Designing a minibinder against the copper chaperone CopZ

The target is CopZ from Actinomycetes, possibly a single domain of it: MAEKVTLKVLGMDCTGCEQRLGTALRRLEGVSEATADHVTGDLTLRYDPAITTRAALIERVQTAGYEVGGGSGK

The starting binder is a helical protein of 94 residues: SPEREEMIELHAVKAAGELHRLFGMSSEEADRKADRLARIAAAAGGDRRREEREFARVLLPRFPGKREALRRLVARVHRVYRRAREVMRRRRAR

Predicted complex (target, then binder):
């Protein structure tokens, strides 16, 4: 069953970046939706937790050279 | 190979952002140049000196005062290349 998560991606600030990042995430097995918005920094994902994990999704974002915010608010 | 194309894809994500940020390219131009630079980097096989030399040939004719930005770009995208290789090495070990 698919799960939805929104990750905060730091340093993503152009349309080309968001499109390429979305494509890179969608190529992971088990990911059915990956939409990045460079204005908000939000990366919305739908994935099958039987196939992949939230940690693996975060790892791919980090591999592409971006940091994932872990609640930098107070 | 599928792994090579995956590394090119990940490299291009970072390159597009850095080109926009460091060189002031529009998102569309940065996207096109990022693919070109990622393929150059893959052909260089991780040779950072070759990457810098070839990226300079692509970028410095238009941005001659941007040598420092070029060095930052190369360093940042080279790190992505190394991390992508490490991730794929770990995946092969599974």

The site on CopZ takes in a loop from G11 to C14, a helical stretch from T15 to R27, another from E59 to A64, and the loop residues G65 and Y66. The binder faces it with helices 1, 2 and 4. All structures and outcomes here are computed, and none has been confirmed by experiment.

Is K14->Q/G17->I bad news for binding? In binder helix 1, K14 rests against target G65 and hydrogen-bonds to its backbone, while G17 grazes target D13, C14, C17 and Y66. Yes, predicted binding suffers badly, and the start remains the running best. The complex cannot be modelled reliably, so neither mutation can be singled out.

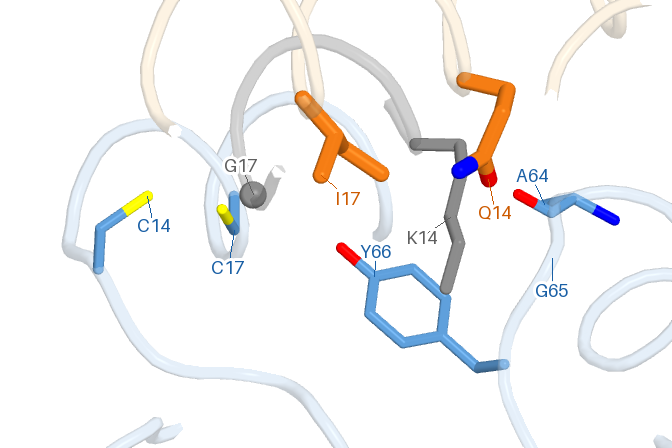
K14->Q/G17->I near target C14, C17, G65 and Y66, with old side chains in gray, new ones in orange and target residues in blue. In every panel, a dashed line is a polar contact in that particular model; a bond that most other predictions lack is treated as absent in the text.

What is K14->P/G17->N likely to do? It replaces the same lysine on target G65 and the same glycine near the target's cysteines. Predicted binding diminishes, and the pair is dropped. No dependable binding arrangement emerges. Proline may disrupt helix 1, though its effect cannot be separated from the asparagine's.

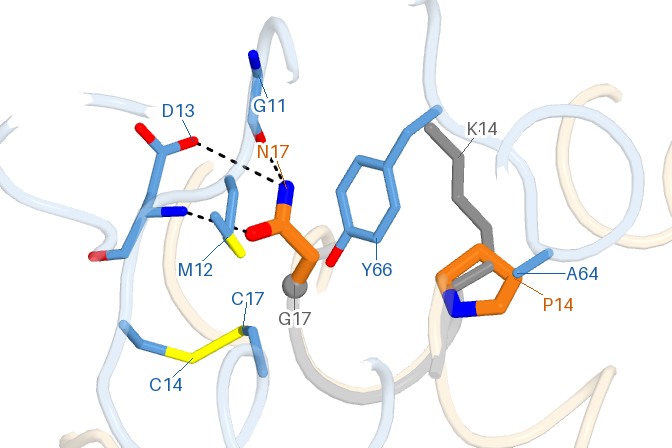
K14->P/G17->N near target D13, C14, C17 and Y66.

Is E6->H/D35->R favorable or unfavorable? Binder E6, in helix 1, forms a salt bridge with target R60, and binder D35, in helix 2, brushes target R20. The prediction is strongly unfavorable, so the start stays. The binder's placement is uncertain, but removing two acids that face arginines plausibly spoils the charge match.

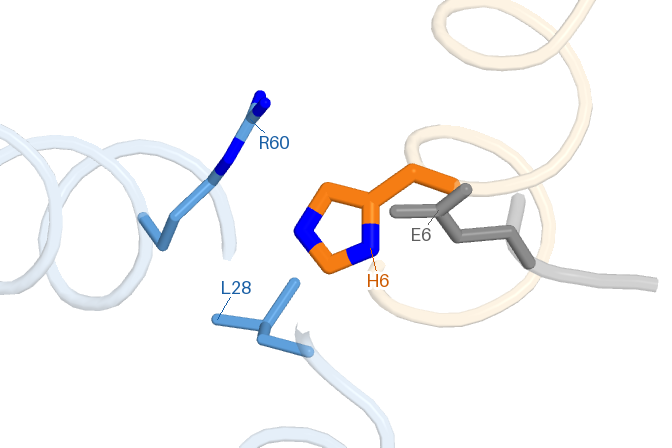
E6->H beside target L28 and R60.

Does G17->D/S27->D spell trouble? Binder G17 makes only glancing contact around the target's cysteines, and S27, in binder helix 2, hydrogen-bonds to the backbone of target T15. No, good news: predicted binding rises, and this design becomes the running best.

Binder D17 packs against target C17 and Y66 and hydrogen-bonds to Y66 and the backbone of target D13. Binder D27 keeps the backbone bond and adds one to the target's T15 side chain. These bonds may outweigh the like charge of target D13 and binder K14's lost packing on target G65, though either mutation could be responsible.

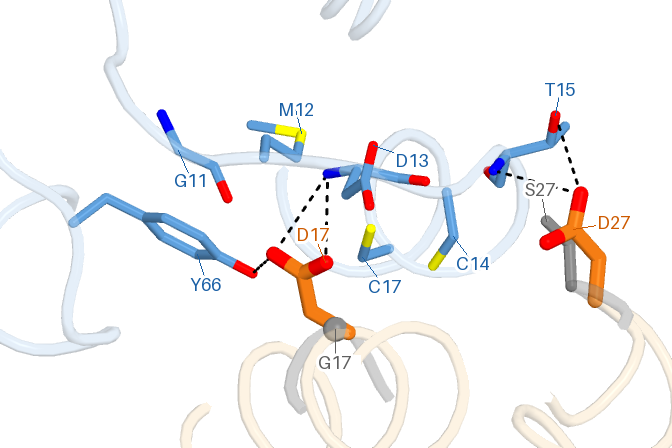
G17->D/S27->D with target D13, T15, C17 and Y66.

What should we expect from E6->Y/R91->K? Binder E6 pairs with target R60, while R91, in binder helix 4, puts a positive charge near that same arginine. Modelled binding falls sharply, and the running best holds. Binder Y6 packs against target R60 and hydrogen-bonds to it, and binder K91 keeps the like charge nearby. A neutral contact may be a poor substitute for the salt bridge, although the lysine could contribute too.

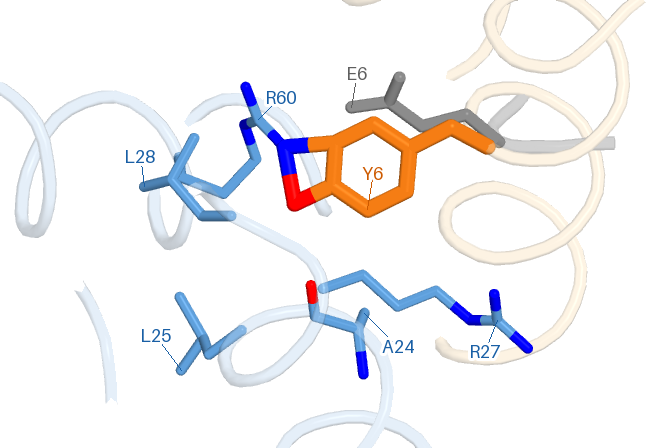
E6->Y among target A24, R27, L28 and R60.

Does V13->D/R21->G help or hurt? In binder helix 1, V13 nestles against target R20, L21 and Y66, while binder R21 touches target D13 and hydrogen-bonds to the backbone of target G11. It hurts predicted binding greatly and is discarded. There is no trustworthy complex to inspect, but burying a charge and putting a flexible glycine into a helix could both be costly.

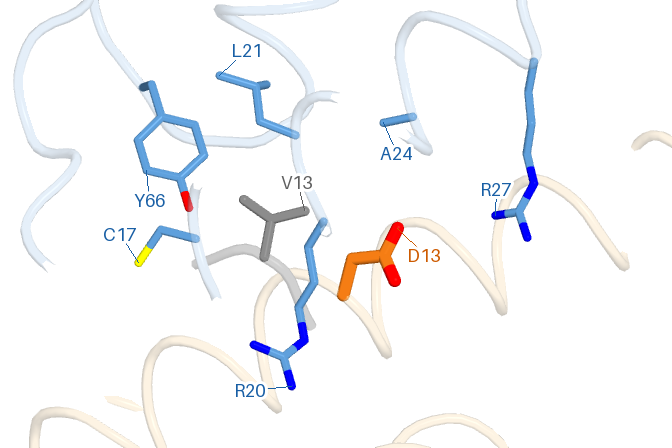
V13->D facing target C17, R20, L21 and Y66.

Is E6->F/E9->D bad news? Binder E6 bridges to target R60, and binder E9, a turn along, leans on target A24 and forms a salt bridge with target R27. Yes, computed binding suffers heavily, and neither mutation is kept. The new contacts are uncertain. Phenylalanine cannot form a salt bridge, and the shorter aspartate may struggle to reach its partner.

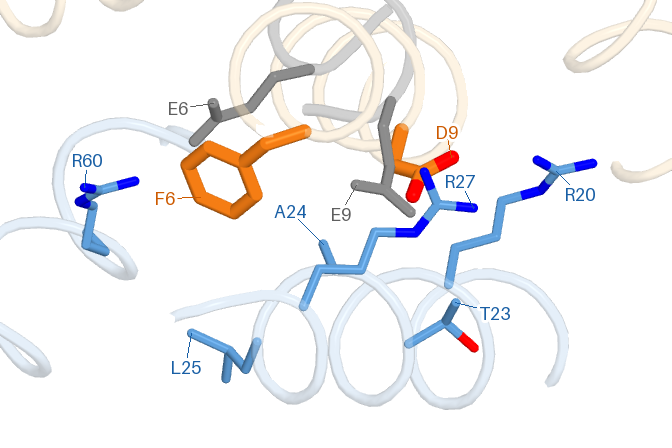
E6->F/E9->D near target A24, R27 and R60.

What is V13->I/F55->L likely to do? Binder V13 sits against target R20, L21 and Y66, while F55, in binder helix 3, has no stable contact with CopZ. Predicted binding improves, and both mutations join the running best.

Binder I13 keeps valine's partners and also reaches target C17, while binder L55 stays off the interface. Binder K14 regains its packing on target G65, and binder D27 adds contacts with target C14 and the G16 backbone. Isoleucine may fill the patch better, but an indirect effect of L55 remains possible.

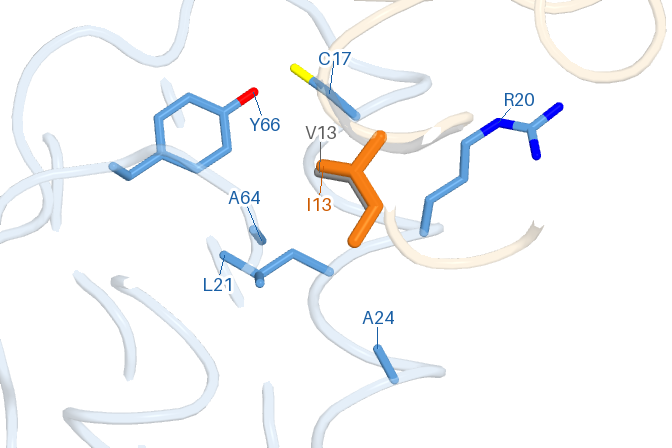
V13->I against target C17, R20, L21 and Y66.

Is M88->L favorable or unfavorable? This methionine in binder helix 4 makes no lasting target contact. The prediction is unfavorable, so methionine stays. Leucine makes none either, but packing is lost between binder A12 and target R20, and between binder D31 and target G16. The helices may have shifted a little.

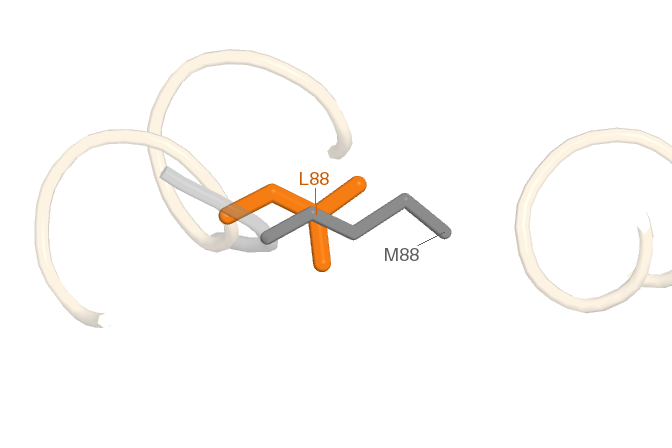
M88->L, with no target residue close enough to show.

Is E3->D a problem for binding? Binder E3 lies early in helix 1, with no regular partner on CopZ. No, it's neutral news: predicted binding is about the same, and the running best keeps E3. The aspartate also lacks a partner, which may be why shortening this acid matters so little.

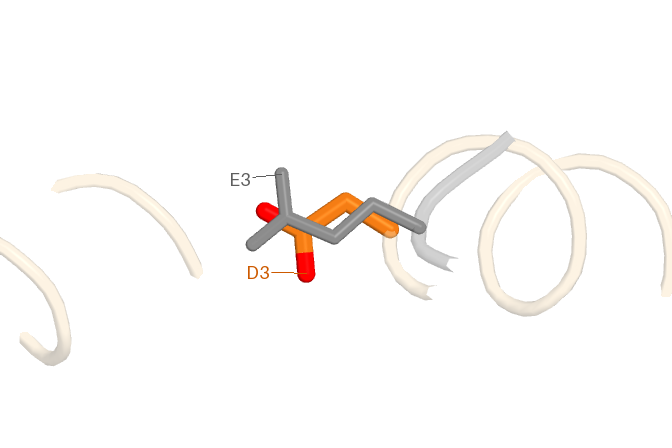
E3->D, with no target residue in range.

What might R62->L/M88->L do? Neither R62, in binder helix 3, nor binder M88 steadily touches the target. Modelled binding weakens, and the design is set aside. Neither leucine engages CopZ, and binder D31 loses its packing on target G16, as it does with M88->L alone. This pair leaves the effect of R62->L unclear.

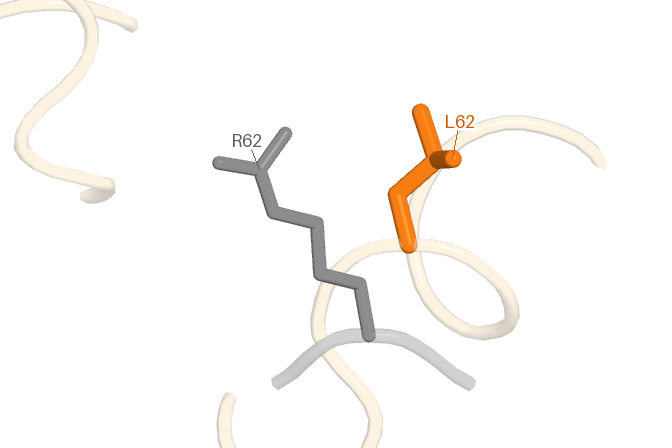
R62->L, with no target residue nearby to draw.

Does D35->E/R62->L work for or against binding? In the running best, binder D35 forms a salt bridge with target R20, while binder R62 is off the interface. It works against predicted binding and is dropped. Binder E35 only skims target R20, and binder L62 finds no partner. The longer acid may fit the bridge poorly, but either mutation could explain the decline.

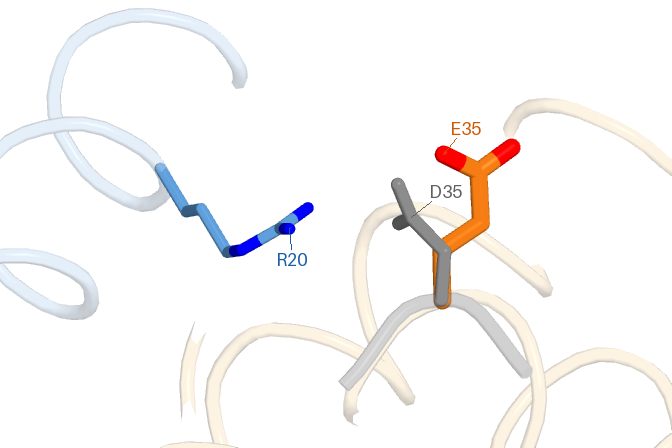
D35->E beside target R20.

Is R90->L bad news? In binder helix 4, R90 forms a salt bridge with target E59. Yes, predicted binding suffers, so arginine stays. Leucine holds no steady contact, and packing also disappears between binder E9 and target R27, and between binder D31 and target G16. Losing the charge pair is the simplest explanation.

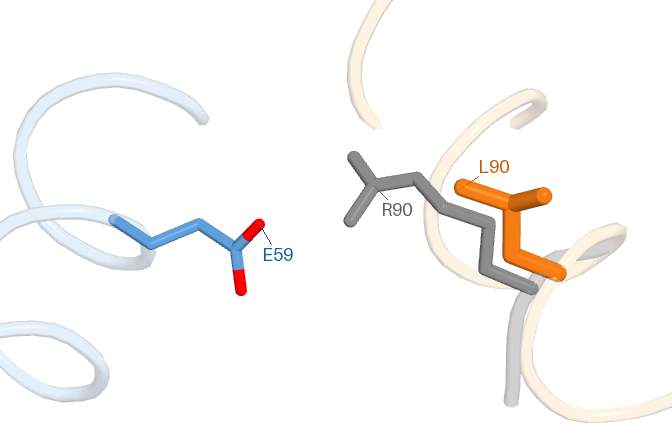
R90->L beside target E59.

What is the likely effect of D35->E/R85->E? Binder D35 pairs with target R20, and R85, in binder helix 4, has no consistent target contact. Computed binding diminishes, and the running best stands. Binder E35 again only grazes target R20, and binder E85 has no partner. Binder L10 gains contact with target T63, while binder H20 loses it with target D13. The repeated loss of the bridge casts suspicion on D35->E without isolating it.

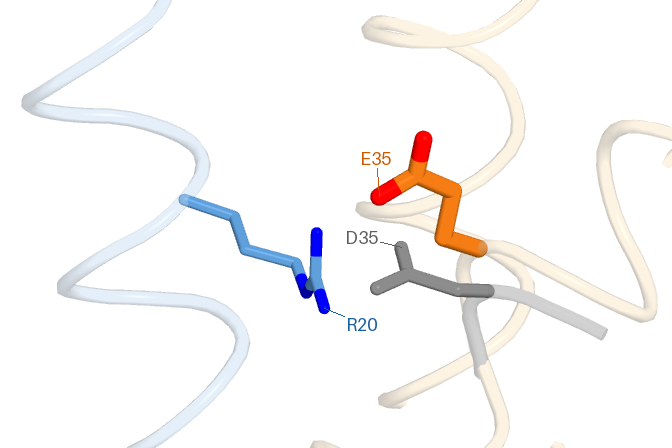
D35->E with target R20.

Is R62->L alone favorable or unfavorable? The binder's arginine has no steady hold on CopZ. It is predicted to be unfavorable and is not kept. Leucine also stays off the target, while binder D27 loses its hydrogen bond to the backbone of target G16. The cost looks indirect, and it could account for some or all of the decline with D35->E/R62->L.

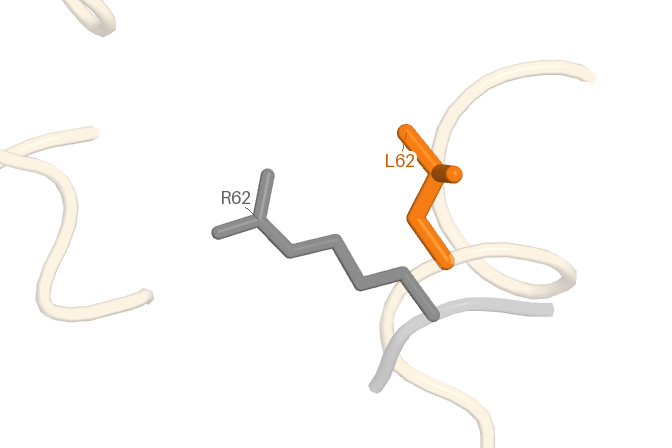
R62->L, with no target residue close enough to appear.

Does H11->L spell trouble? Binder H11 belongs to helix 1 but makes no sustained contact with CopZ. No, good news: predicted binding rises, and this becomes the running best. Leucine makes no such contact either, so the interface does not explain the gain. It may stabilize the helix or its packing within the binder.

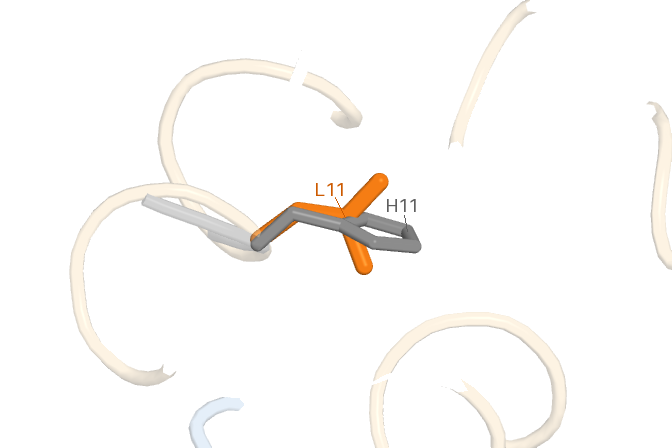
H11->L, with no target residue near enough to draw.

What is D17->K likely to do? Binder D17 packs against target C17 and Y66 and hydrogen-bonds to Y66 and the backbone of target D13, whose negative charge lies close by. Predicted binding drops steeply, so aspartate stays.

Lysine keeps the packing and bonds to the backbone of target G11, but loses aspartate's hydrogen bonds. Binder K14 also lets go of target G65, and binder A12 of target R20, though binder L10 gains contact with target A64. Hydrogen-bond geometry seems to matter more here than offering target D13 an opposite charge.

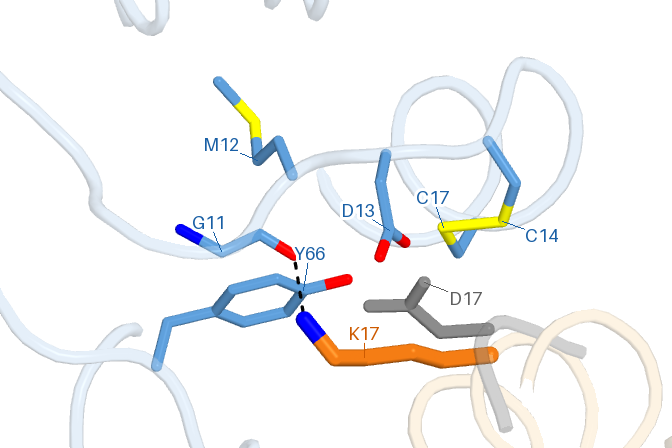
D17->K among target G11, D13, C17 and Y66.

The best design overall carries H11->L/V13->I/G17->D/S27->D/F55->L. Its interface is modelled with confidence, and it is predicted to bind far better than the start: SPEREEMIELLAIKAADELHRLFGMSDEEADRKADRLARIAAAAGGDRRREERELARVLLPRFPGKREALRRLVARVHRVYRRAREVMRRRRAR

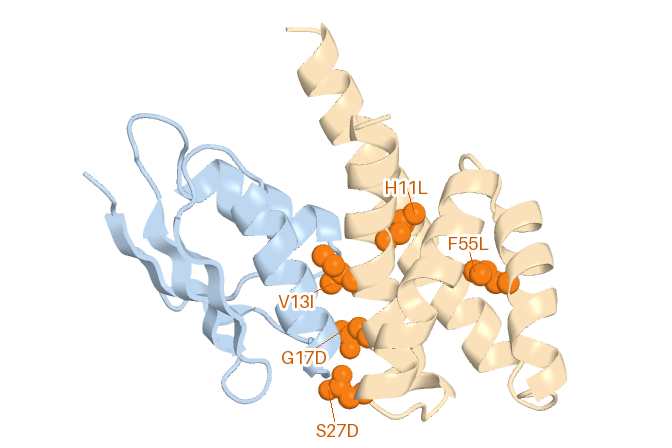
The final complex, with CopZ in pale blue, the binder in pale orange and the side chains that differ from the start as orange spheres.

The predictions favor a binder with a hydrophobic side chain at position 13, here isoleucine, against target R20, L21 and Y66. They favor aspartate at binder 17, bonding to target Y66 and the D13 backbone, alongside aspartate at binder 27, bonding to target T15 and G16. Acids meet the target's arginines: binder E6 pairs with R60, E9 with R27, and D31 and D35 with R20. Binder K14 and R21 add backbone bonds to target G65 and G11.

Elsewhere in the binder, the predictions prefer leucine at 11 and keeping R62, M88 and R90, although R90's salt bridge is absent from the final model. They disfavor lysine at 17. On the less direct evidence of paired mutations, they also argue against removing the acid at 6, changing the acid's length at 9 or 35, putting a charge at 13, or replacing K14 or R21.